Designing an antibody Fv against a Sphingomonas DUF2384 protein

A lysine stands out on the mostly helical binding site of this DUF2384 domain-containing protein from Sphingomonas. It sits among leucines, threonines and valines, and pairs with a heavy-chain glutamate of the starting antibody. All structures and binding effects here are computed, and it would take experiments to confirm them.

Target: MDTVIETKPQSRTRRFRANDAKRMEPNAMRRQAALAQSAWHHLRESGAAVTFINTHNVALGARPIDIAVASDEGLLRVLTELKTVATVQP

Starting Fv: VH: QVQLQQSGAEVKKPGESLKISCEASGYTYTDDVIGWVRQMPGKGLEWMGIILVDFGVTRYSPPFQGQVTITADRSITTAYLEWSSLKASDTAMYYCAREPDERGAGVFDPWGQGTLVTVSS VL: DIQMTQSPDSLAVSLGERATINCESSQTVLHTRIGKNALAWYQQKPGQPPKLLISWASTRASGVPDRFSGSGSGTSFTLTISSLQAEDVAVYYCQQYYYSSVTFGQGTRLEIK

Predicted complex (target, then binder):
């Protein structure tokens, strides 16, 4: 009588706690700067840029800032949405 | 006015490496996106991928992922397209093109003059 | 992946007559929040790079003559040249750019009859 043992994948995640001092990695800092620069360039008003960056965007599924700092692909997705919206709004 | 100047035509043998260039002039300090487009002899346009020049961020069309490398040198506003090992099927005209600020992401204007790459034994 | 199919593959039109080129997308390219279709048209004359004619389905690029117009809805789009000129001999491509996706149609060759 043989027993087949199924190995569970090891949990990969370690959660960050509130109040942990967390240094933004250099690439995340660069991505944040890129988003800020692009938003001000395309929207031409600081209030509009700040609003876009920090407001949940339905098309993107989260706040632009959170998506952009997470990855290079995320930054490109956010910049694409920004340029499209800015181009067609009066 | 923005212009895109590409490097000259290349004649190569299979297995050789190649890096062609696309230099933007007249406009340098934005989040410019440069795209690369292949046109095989007698065929249509195929989008290969894009690069955000100032930050080196790329996206490839799936058929080209892992087949070519798109890079940039932001200090001279130049994008590059590179093969580590050319095949005869890489024979084509290669265009670079820029996403303009006012037309939305994924639209291209202007285009470079093209770089003809011929790969044959 | 959004497929773009043009028709016809080629056509010949007399000078001064109307030319019509069709483009069909395999799915919607309507950006619903903006209310516009993410569709562009390009002209490629012999020996030259492509040139942007139209964006957002119907907006002419700067310097493009009024005889070029774009229209369409749903998945069906049309480029119209209202009075063909000799310099309009080219291959015409449609292109979708729906949410950062990029695909070109196969091209339509336009000749003078």
């Amino acid at each position: 009588m043989d027993t087949v043992i199924e190995t569970k994948p090891q949990s990969r995640t370690r959660r960050f706690r509130a109040n942990d001092a967390k240094r933004m990695e250099p690439n995340a800092m660069r991505r944040q700067a890129a988003l800020a620069q692009s938003a001000w360039h395309h929207l031409r008003e600081s209030g509009a840029a700040v609003t876009f960056i920090n407001t949940h965007n339905v098309a993107l599924g989260a706040r632009p800032i959170d998506i952009a700092v997470a990855s290079d692909e995320g930054l490109l997705r956010v910049l694409t949405e920004l340029k499209t919206v800015a181009t067609v709004q009066p | 006015q923005v212009q895109l100047q590409q490097s000259g035509a290349e004649v190569k043998k299979p297995g050789e490496s190649l890096k062609i260039s696309c230099e933007a002039s007249g406009y340098t300090y934005t989040d410019d996106v440069i795209g690369w487009v292949r046109q095989m002899p007698g065929k249509g346009l195929e989008w290969m991928g894009i690069i955000l020049v100032d930050f080196g961020v790329t996206r490839y069309s799936p058929p080209f992922q892992g087949q070519v490398t798109i890079t940039a040198d932001r200090s001279i506003t130049t994008a590059y397209l590179e093969w580590s090992s050319l095949k005869a099927s890489d024979t084509a005209m290669y265009y670079c093109a820029r996403e303009p600020d006012e037309r939305g992401a994924g639209v291209f204007d202007p285009w470079g003059q093209g770089t003809l790459v011929t790969v044959s034994s | 992946d959004i497929q773009m199919t043009q028709s016809p593959d080629s056509l010949a039109v007399s000078l001064g007559e109307r030319a019509t080129i069709n483009c069909e997308s395999s799915q919607t390219v309507l950006h619903t929040r903006i209310g516009k279709n993410a569709l562009a048209w390009y002209q490629q004359k012999p020996g030259q790079p492509p040139k942007l004619l139209i964006s957002w389905a119907s907006t002419r690029a700067s310097g493009v003559p009024d005889r070029f117009s774009g229209s369409g809805s749903g998945t069906s789009f049309t480029l119209t040249i209202s009075s063909l000129q000799a310099e309009d001999v080219a291959v015409y491509y449609c292109q979708q750019y729906y949410y950062s996706s990029v695909t070109f149609g196969q091209g339509t060759r336009l000749e003078i009859k």

Numbering runs sequentially along each chain, not by an antibody scheme. The baseline is the best design so far.

Round 1 makes the heavy-chain swaps E99Y/G104T in CDR-H3. Glu99 forms that salt bridge with target Lys83, while Gly104 grazes target Lys83 and Thr87. The pair is expected to hurt binding. No reliable pose emerges; losing the charge pair is a plausible cause, though replacing a flexible glycine could also matter.

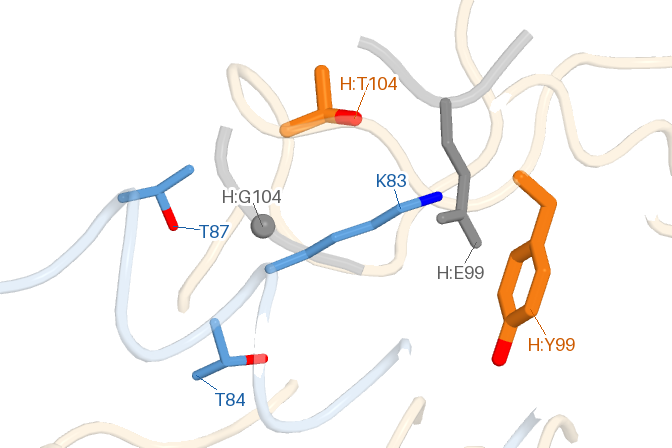
Heavy-chain E99Y/G104T, with old side chains gray, new ones orange, and target Lys83, Thr84 and Thr87 blue. Dashes in these pictures mark polar contacts in a single prediction; the description keeps to bonds found in a majority of the models.

Round 2 tries light-chain R33Y in CDR-L1, where the arginine pairs with target Glu81. Predicted binding is essentially unchanged, so the baseline stays. The tyrosine lies against target Val58 and Ala59, while heavy-chain Arg59 loses its salt bridge to target Glu73 and its contact with Leu76. Gains and losses may cancel.

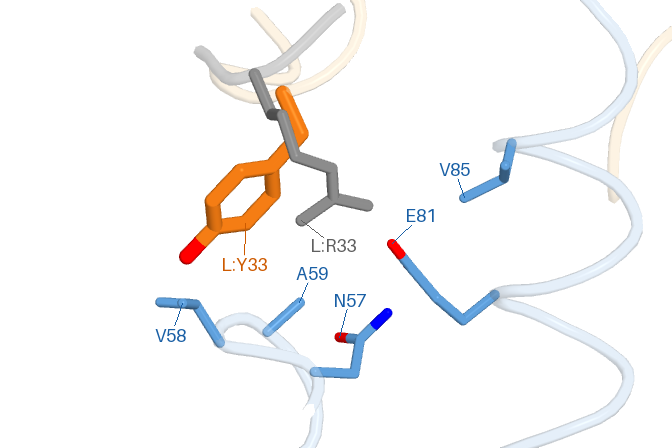
Light-chain R33Y with target Val58, Ala59 and Glu81.

Round 3 brings heavy-chain L52F/E102Y. Leu52 in CDR-H2 rests on target Leu79, and Glu102 in CDR-H3 just reaches target Thr87. This variant is expected to be a weaker binder. It has no dependable pose, and neither swap can be singled out.

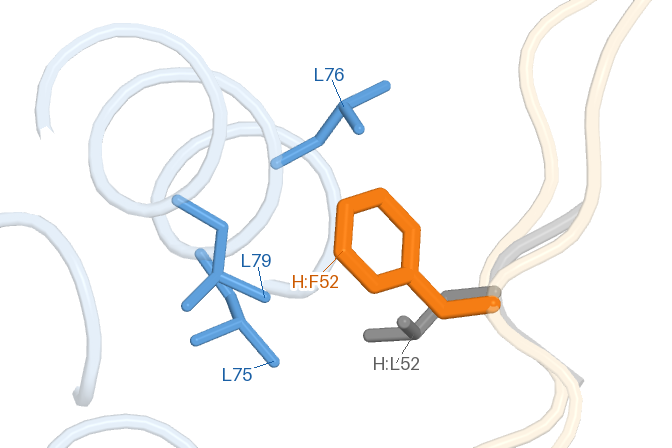
Heavy-chain L52F with target Leu75, Leu76 and Leu79.

Round 4, heavy-chain L52R/R59Y, replaces the same leucine along with the CDR-H2 arginine that pairs with target Glu73 and touches Leu76. Predicted binding is reduced. The pose is uncertain, but putting a charge beside leucines and removing a salt bridge could both be costly.

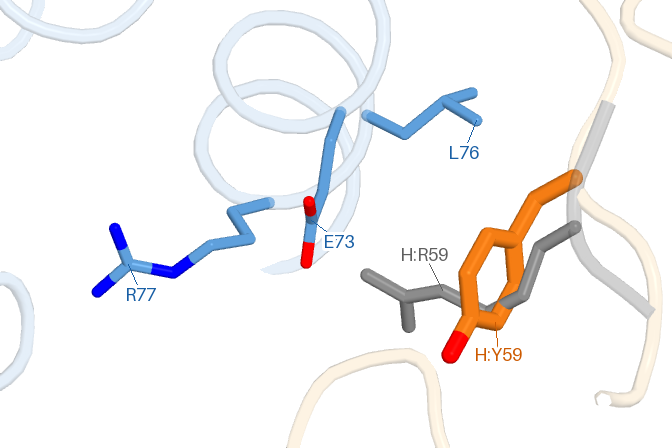
Heavy-chain R59Y with target Glu73, Leu76 and Arg77.

Round 5 combines heavy-chain D31I with light-chain Y99R. Asp31 in CDR-H1 hydrogen-bonds to target Ser38 and His42; Tyr99 in CDR-L3 brushes target Ala59 and Glu81. Predicted binding is about the same, and neither swap is kept. The isoleucine meets target Ala34, Gln37 and Ser38, while the arginine finds no lasting partner. New packing may offset the lost hydrogen bonds.

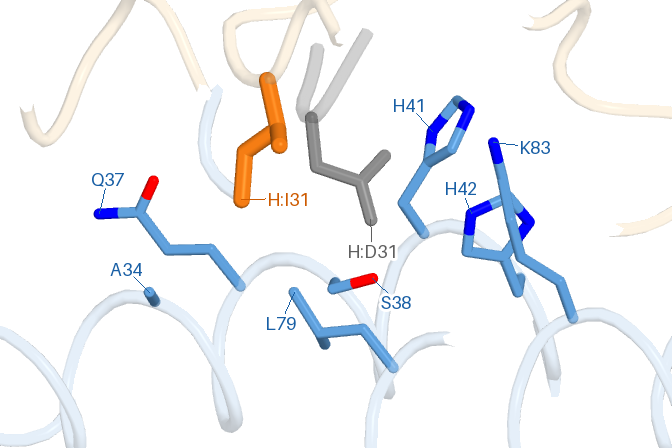
Heavy-chain D31I with target Ala34, Gln37, Ser38 and His42.

Round 6 tests light-chain K36R/S100R. Lys36 in CDR-L1 has no consistent target contact, and Ser100 in CDR-L3 sits against target Thr80. The pair is predicted to stabilize the complex and joins the baseline. Arg100 adds a hydrogen bond to target Thr80, despite approaching the like charge of Lys83. That lysine also gains a backbone hydrogen bond from heavy-chain Pro100 and packing from heavy-chain Ala105. Light-chain Arg36 stays unengaged, so the gain may arise around Arg100, but the swaps are not tested separately.

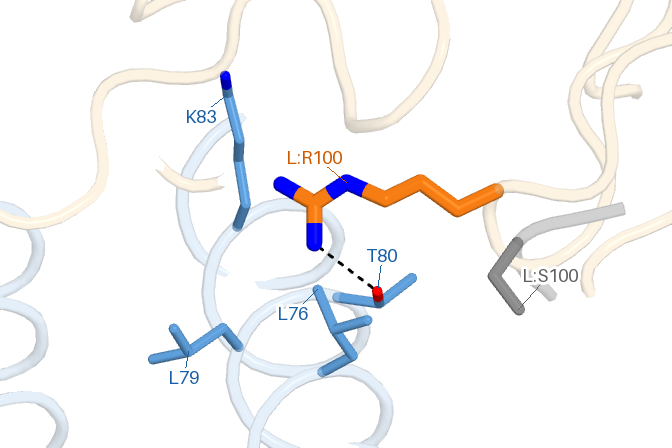
Light-chain S100R with target Thr80 and Lys83.

Round 7 makes heavy-chain R59T alone, replacing the arginine that contacts target Glu73 and Leu76. The swap is predicted to destabilize the complex. Threonine still touches Leu76 but cannot form a salt bridge with Glu73, which suggests that the charge pair matters.

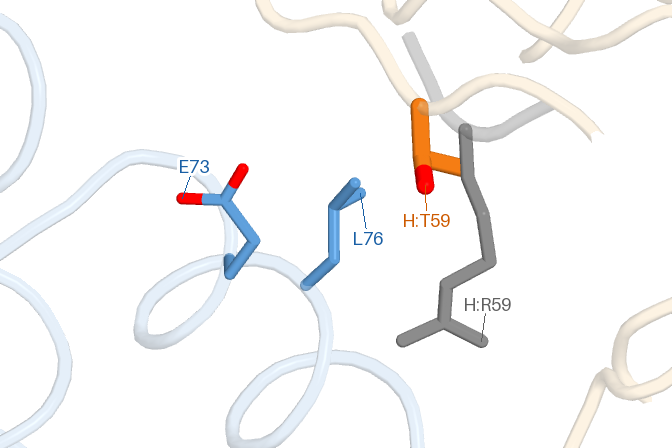
Heavy-chain R59T with target Glu73 and Leu76.

In round 8, heavy-chain P100E changes the CDR-H3 proline whose backbone bonds to target Lys83. Predicted binding hardly moves, and proline stays. The glutamate only skims the lysine, while heavy-chain Asp101 leaves target His41 and pairs with Lys83, apparently an even trade.

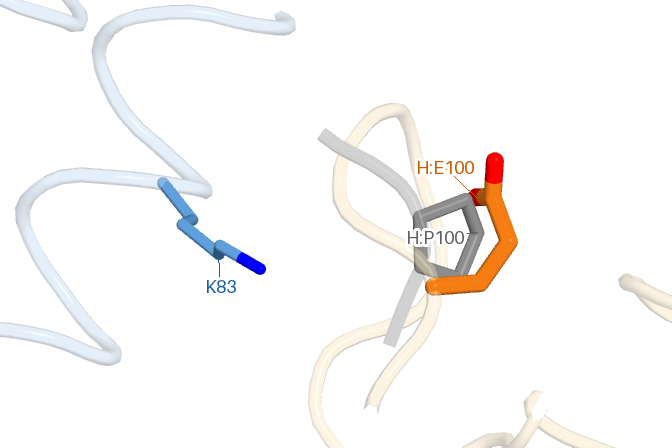
Heavy-chain P100E with target Lys83.

Round 9 repeats light-chain R33Y on the current baseline, where Arg33 still pairs with target Glu81. The swap is expected to help and is carried forward. The ring now settles on target Val85, and heavy-chain Arg59 keeps its contacts. Either difference from round 2 might explain why the same swap fares differently in this background.

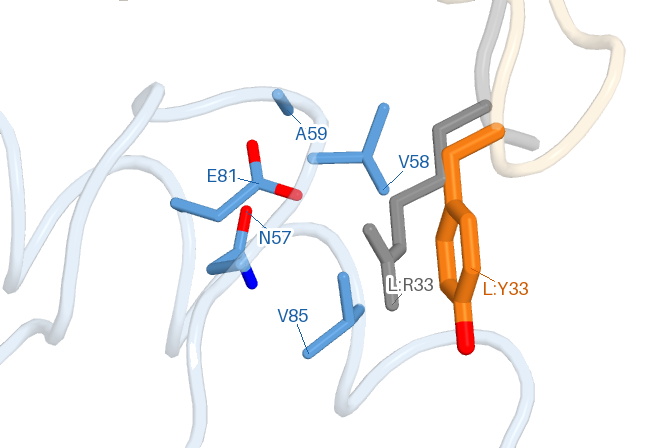
Light-chain R33Y with target Ala59, Glu81 and Val85.

Round 10 couples heavy-chain V57K with light-chain I34F. Val57 in CDR-H2 touches target Asp72, and Ile34 in CDR-L1 lies against target Thr84 and Val88. Predicted binding is sharply reduced. No trustworthy pose results. The ring may be too bulky, or lysine may suit the valine's place poorly despite the nearby acid.

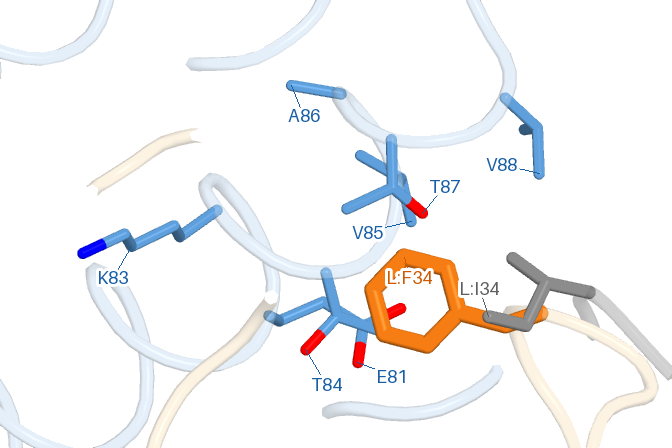
Light-chain I34F, overlaid on the earlier pose, with target Thr84, Val85 and Val88.

Round 11 uses heavy-chain R59F and light-chain I34T, changing the arginine at target Glu73 and Leu76 and the isoleucine at target Thr84 and Val88. The result is expected to be a much weaker binder. Phenylalanine keeps only the Leu76 contact, and threonine scarcely reaches target Thr84 and Val85. Losing a salt bridge and hydrophobic packing together probably explains the drop.

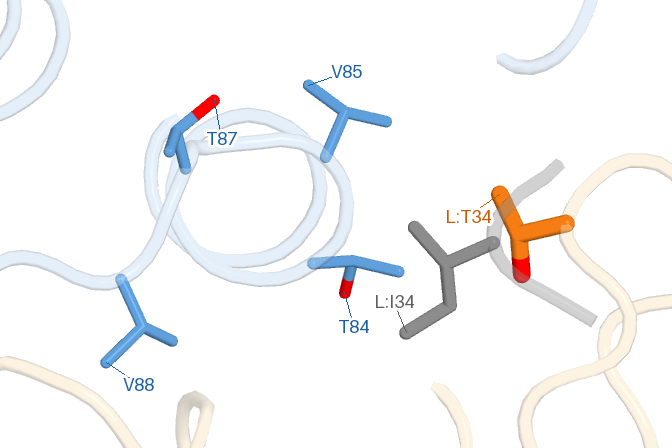
Light-chain I34T with target Thr84, Val85 and Val88.

Round 12 pairs heavy-chain L52Y with light-chain Y33S, whose old side chains rest on target Leu79 and Val85 respectively. Predicted binding is improved, and both swaps enter the baseline. Tyr52 retains the Leu79 contact, and Ser33 hydrogen-bonds to target Glu81. Heavy-chain Asp54 and Phe55 also pick up target Gln37. The benefit could come from either loop.

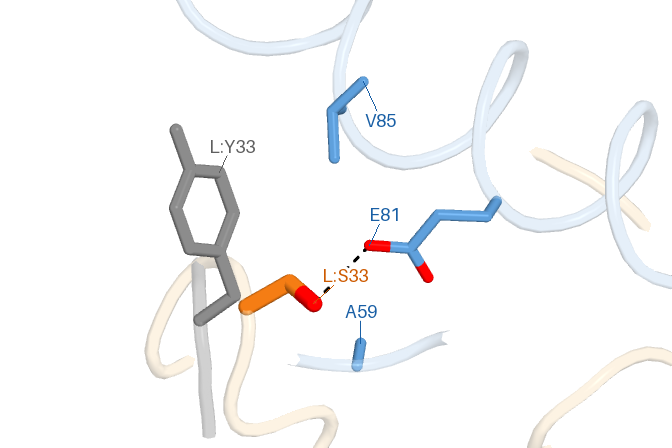
Light-chain Y33S with target Ala59, Glu81 and Val85.

Round 13 makes heavy-chain D54S in CDR-H2, where the aspartate hydrogen-bonds to target Gln37. This design is expected to be a stronger binder and becomes the baseline. Serine makes no persistent target contact; heavy-chain Thr30 now meets Gln37, and heavy-chain Asp31 loses its packing against target His41. These contacts do not clearly explain the gain.

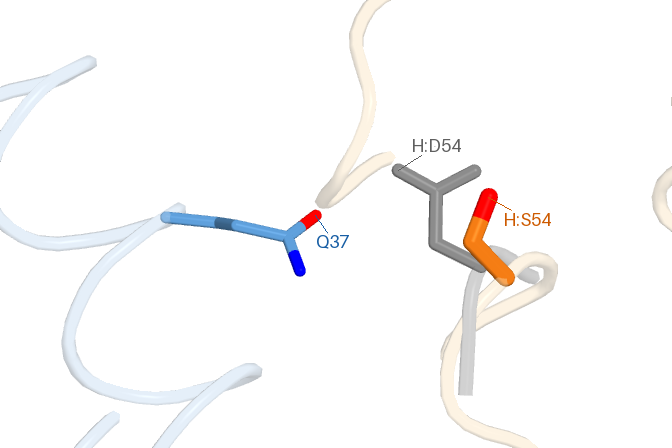
Heavy-chain D54S with target Gln37.

Round 14 tries heavy-chain F55R with light-chain S33Y. Phe55 in CDR-H2 spans target Ala34, Gln37 and Leu79, while Ser33 bonds to target Glu81. The pair is expected to hurt binding badly. The pose is unresolved, but tyrosine is tolerated at light-chain 33 in earlier rounds, so suspicion falls on trading the phenyl ring for a charge.

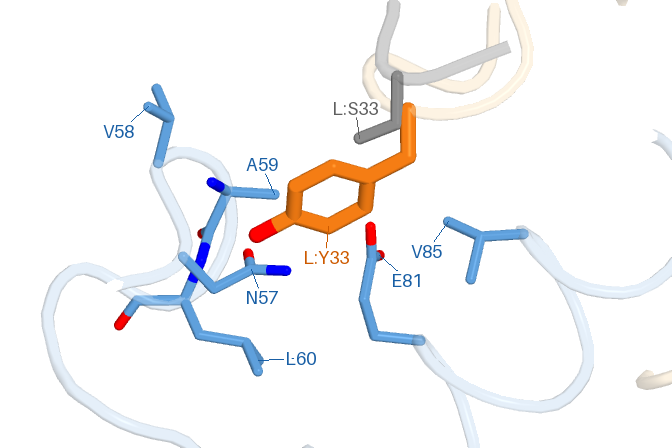
Light-chain S33Y, overlaid on the earlier pose, with target Ala59, Glu81 and Val85.

Round 15 makes heavy-chain Y29R/E99P. Tyr29 in CDR-H1 leans on target His41, and Glu99 pairs with target Lys83. The swaps are predicted to destabilize the complex greatly. No reliable pose is available, so lost aromatic packing, the missing salt bridge and proline's backbone constraint all remain possible causes.

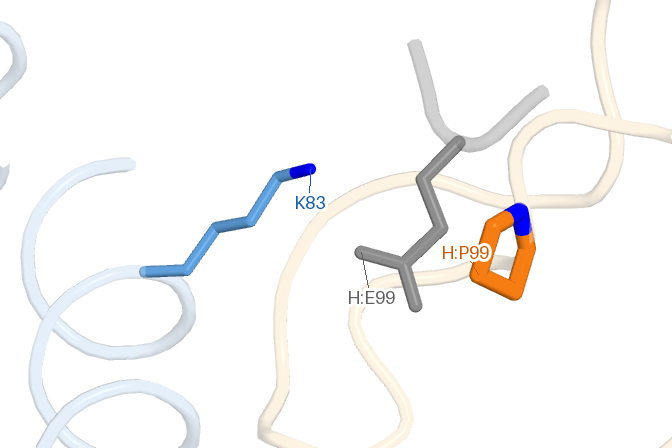
Heavy-chain E99P, overlaid on the earlier pose, with target Lys83.

The best design comes from round 13 and is expected to be a far stronger binder than the start. It carries heavy-chain L52Y/D54S and light-chain R33S/K36R/S100R.

Final Fv: VH: QVQLQQSGAEVKKPGESLKISCEASGYTYTDDVIGWVRQMPGKGLEWMGIIYVSFGVTRYSPPFQGQVTITADRSITTAYLEWSSLKASDTAMYYCAREPDERGAGVFDPWGQGTLVTVSS VL: DIQMTQSPDSLAVSLGERATINCESSQTVLHTSIGRNALAWYQQKPGQPPKLLISWASTRASGVPDRFSGSGSGTSFTLTISSLQAEDVAVYYCQQYYYRSVTFGQGTRLEIK

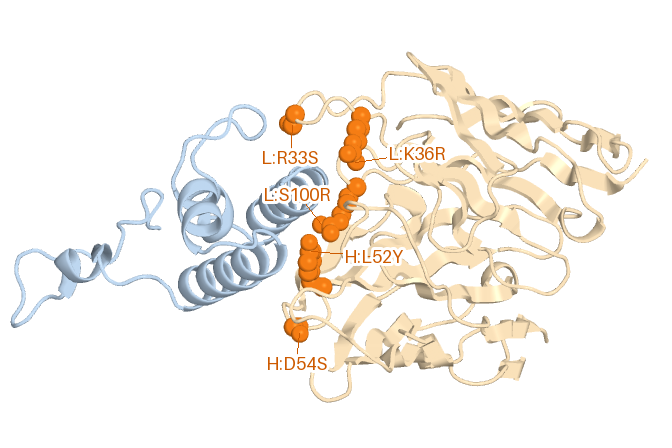
The final complex, with the target pale blue, the binder pale orange and side chains that differ from the start as orange spheres.

The predictions favor two charge pairs: heavy-chain Arg59 with target Glu73, and heavy-chain Glu99 with target Lys83, though only the first is tested alone. They also favor hydrophobic cover for target Leu76 and Leu79 from heavy-chain Tyr52, Phe55 and Val57, and for target Thr84, Val85 and Val88 from light-chain Ile34.

Around that core, the preferred design hydrogen-bonds through light-chain Arg100 to target Thr80, light-chain Ser33 to target Glu81, and heavy-chain Asp31 to target Ser38 and His42. It keeps an aromatic ring at heavy-chain 29 and a small neutral residue at heavy-chain 54. The predictions discourage removing either salt bridge and, on the evidence of paired swaps only, putting positive charge at heavy-chain 52, 55 or 57, or a bulkier or more polar side chain at light-chain 34.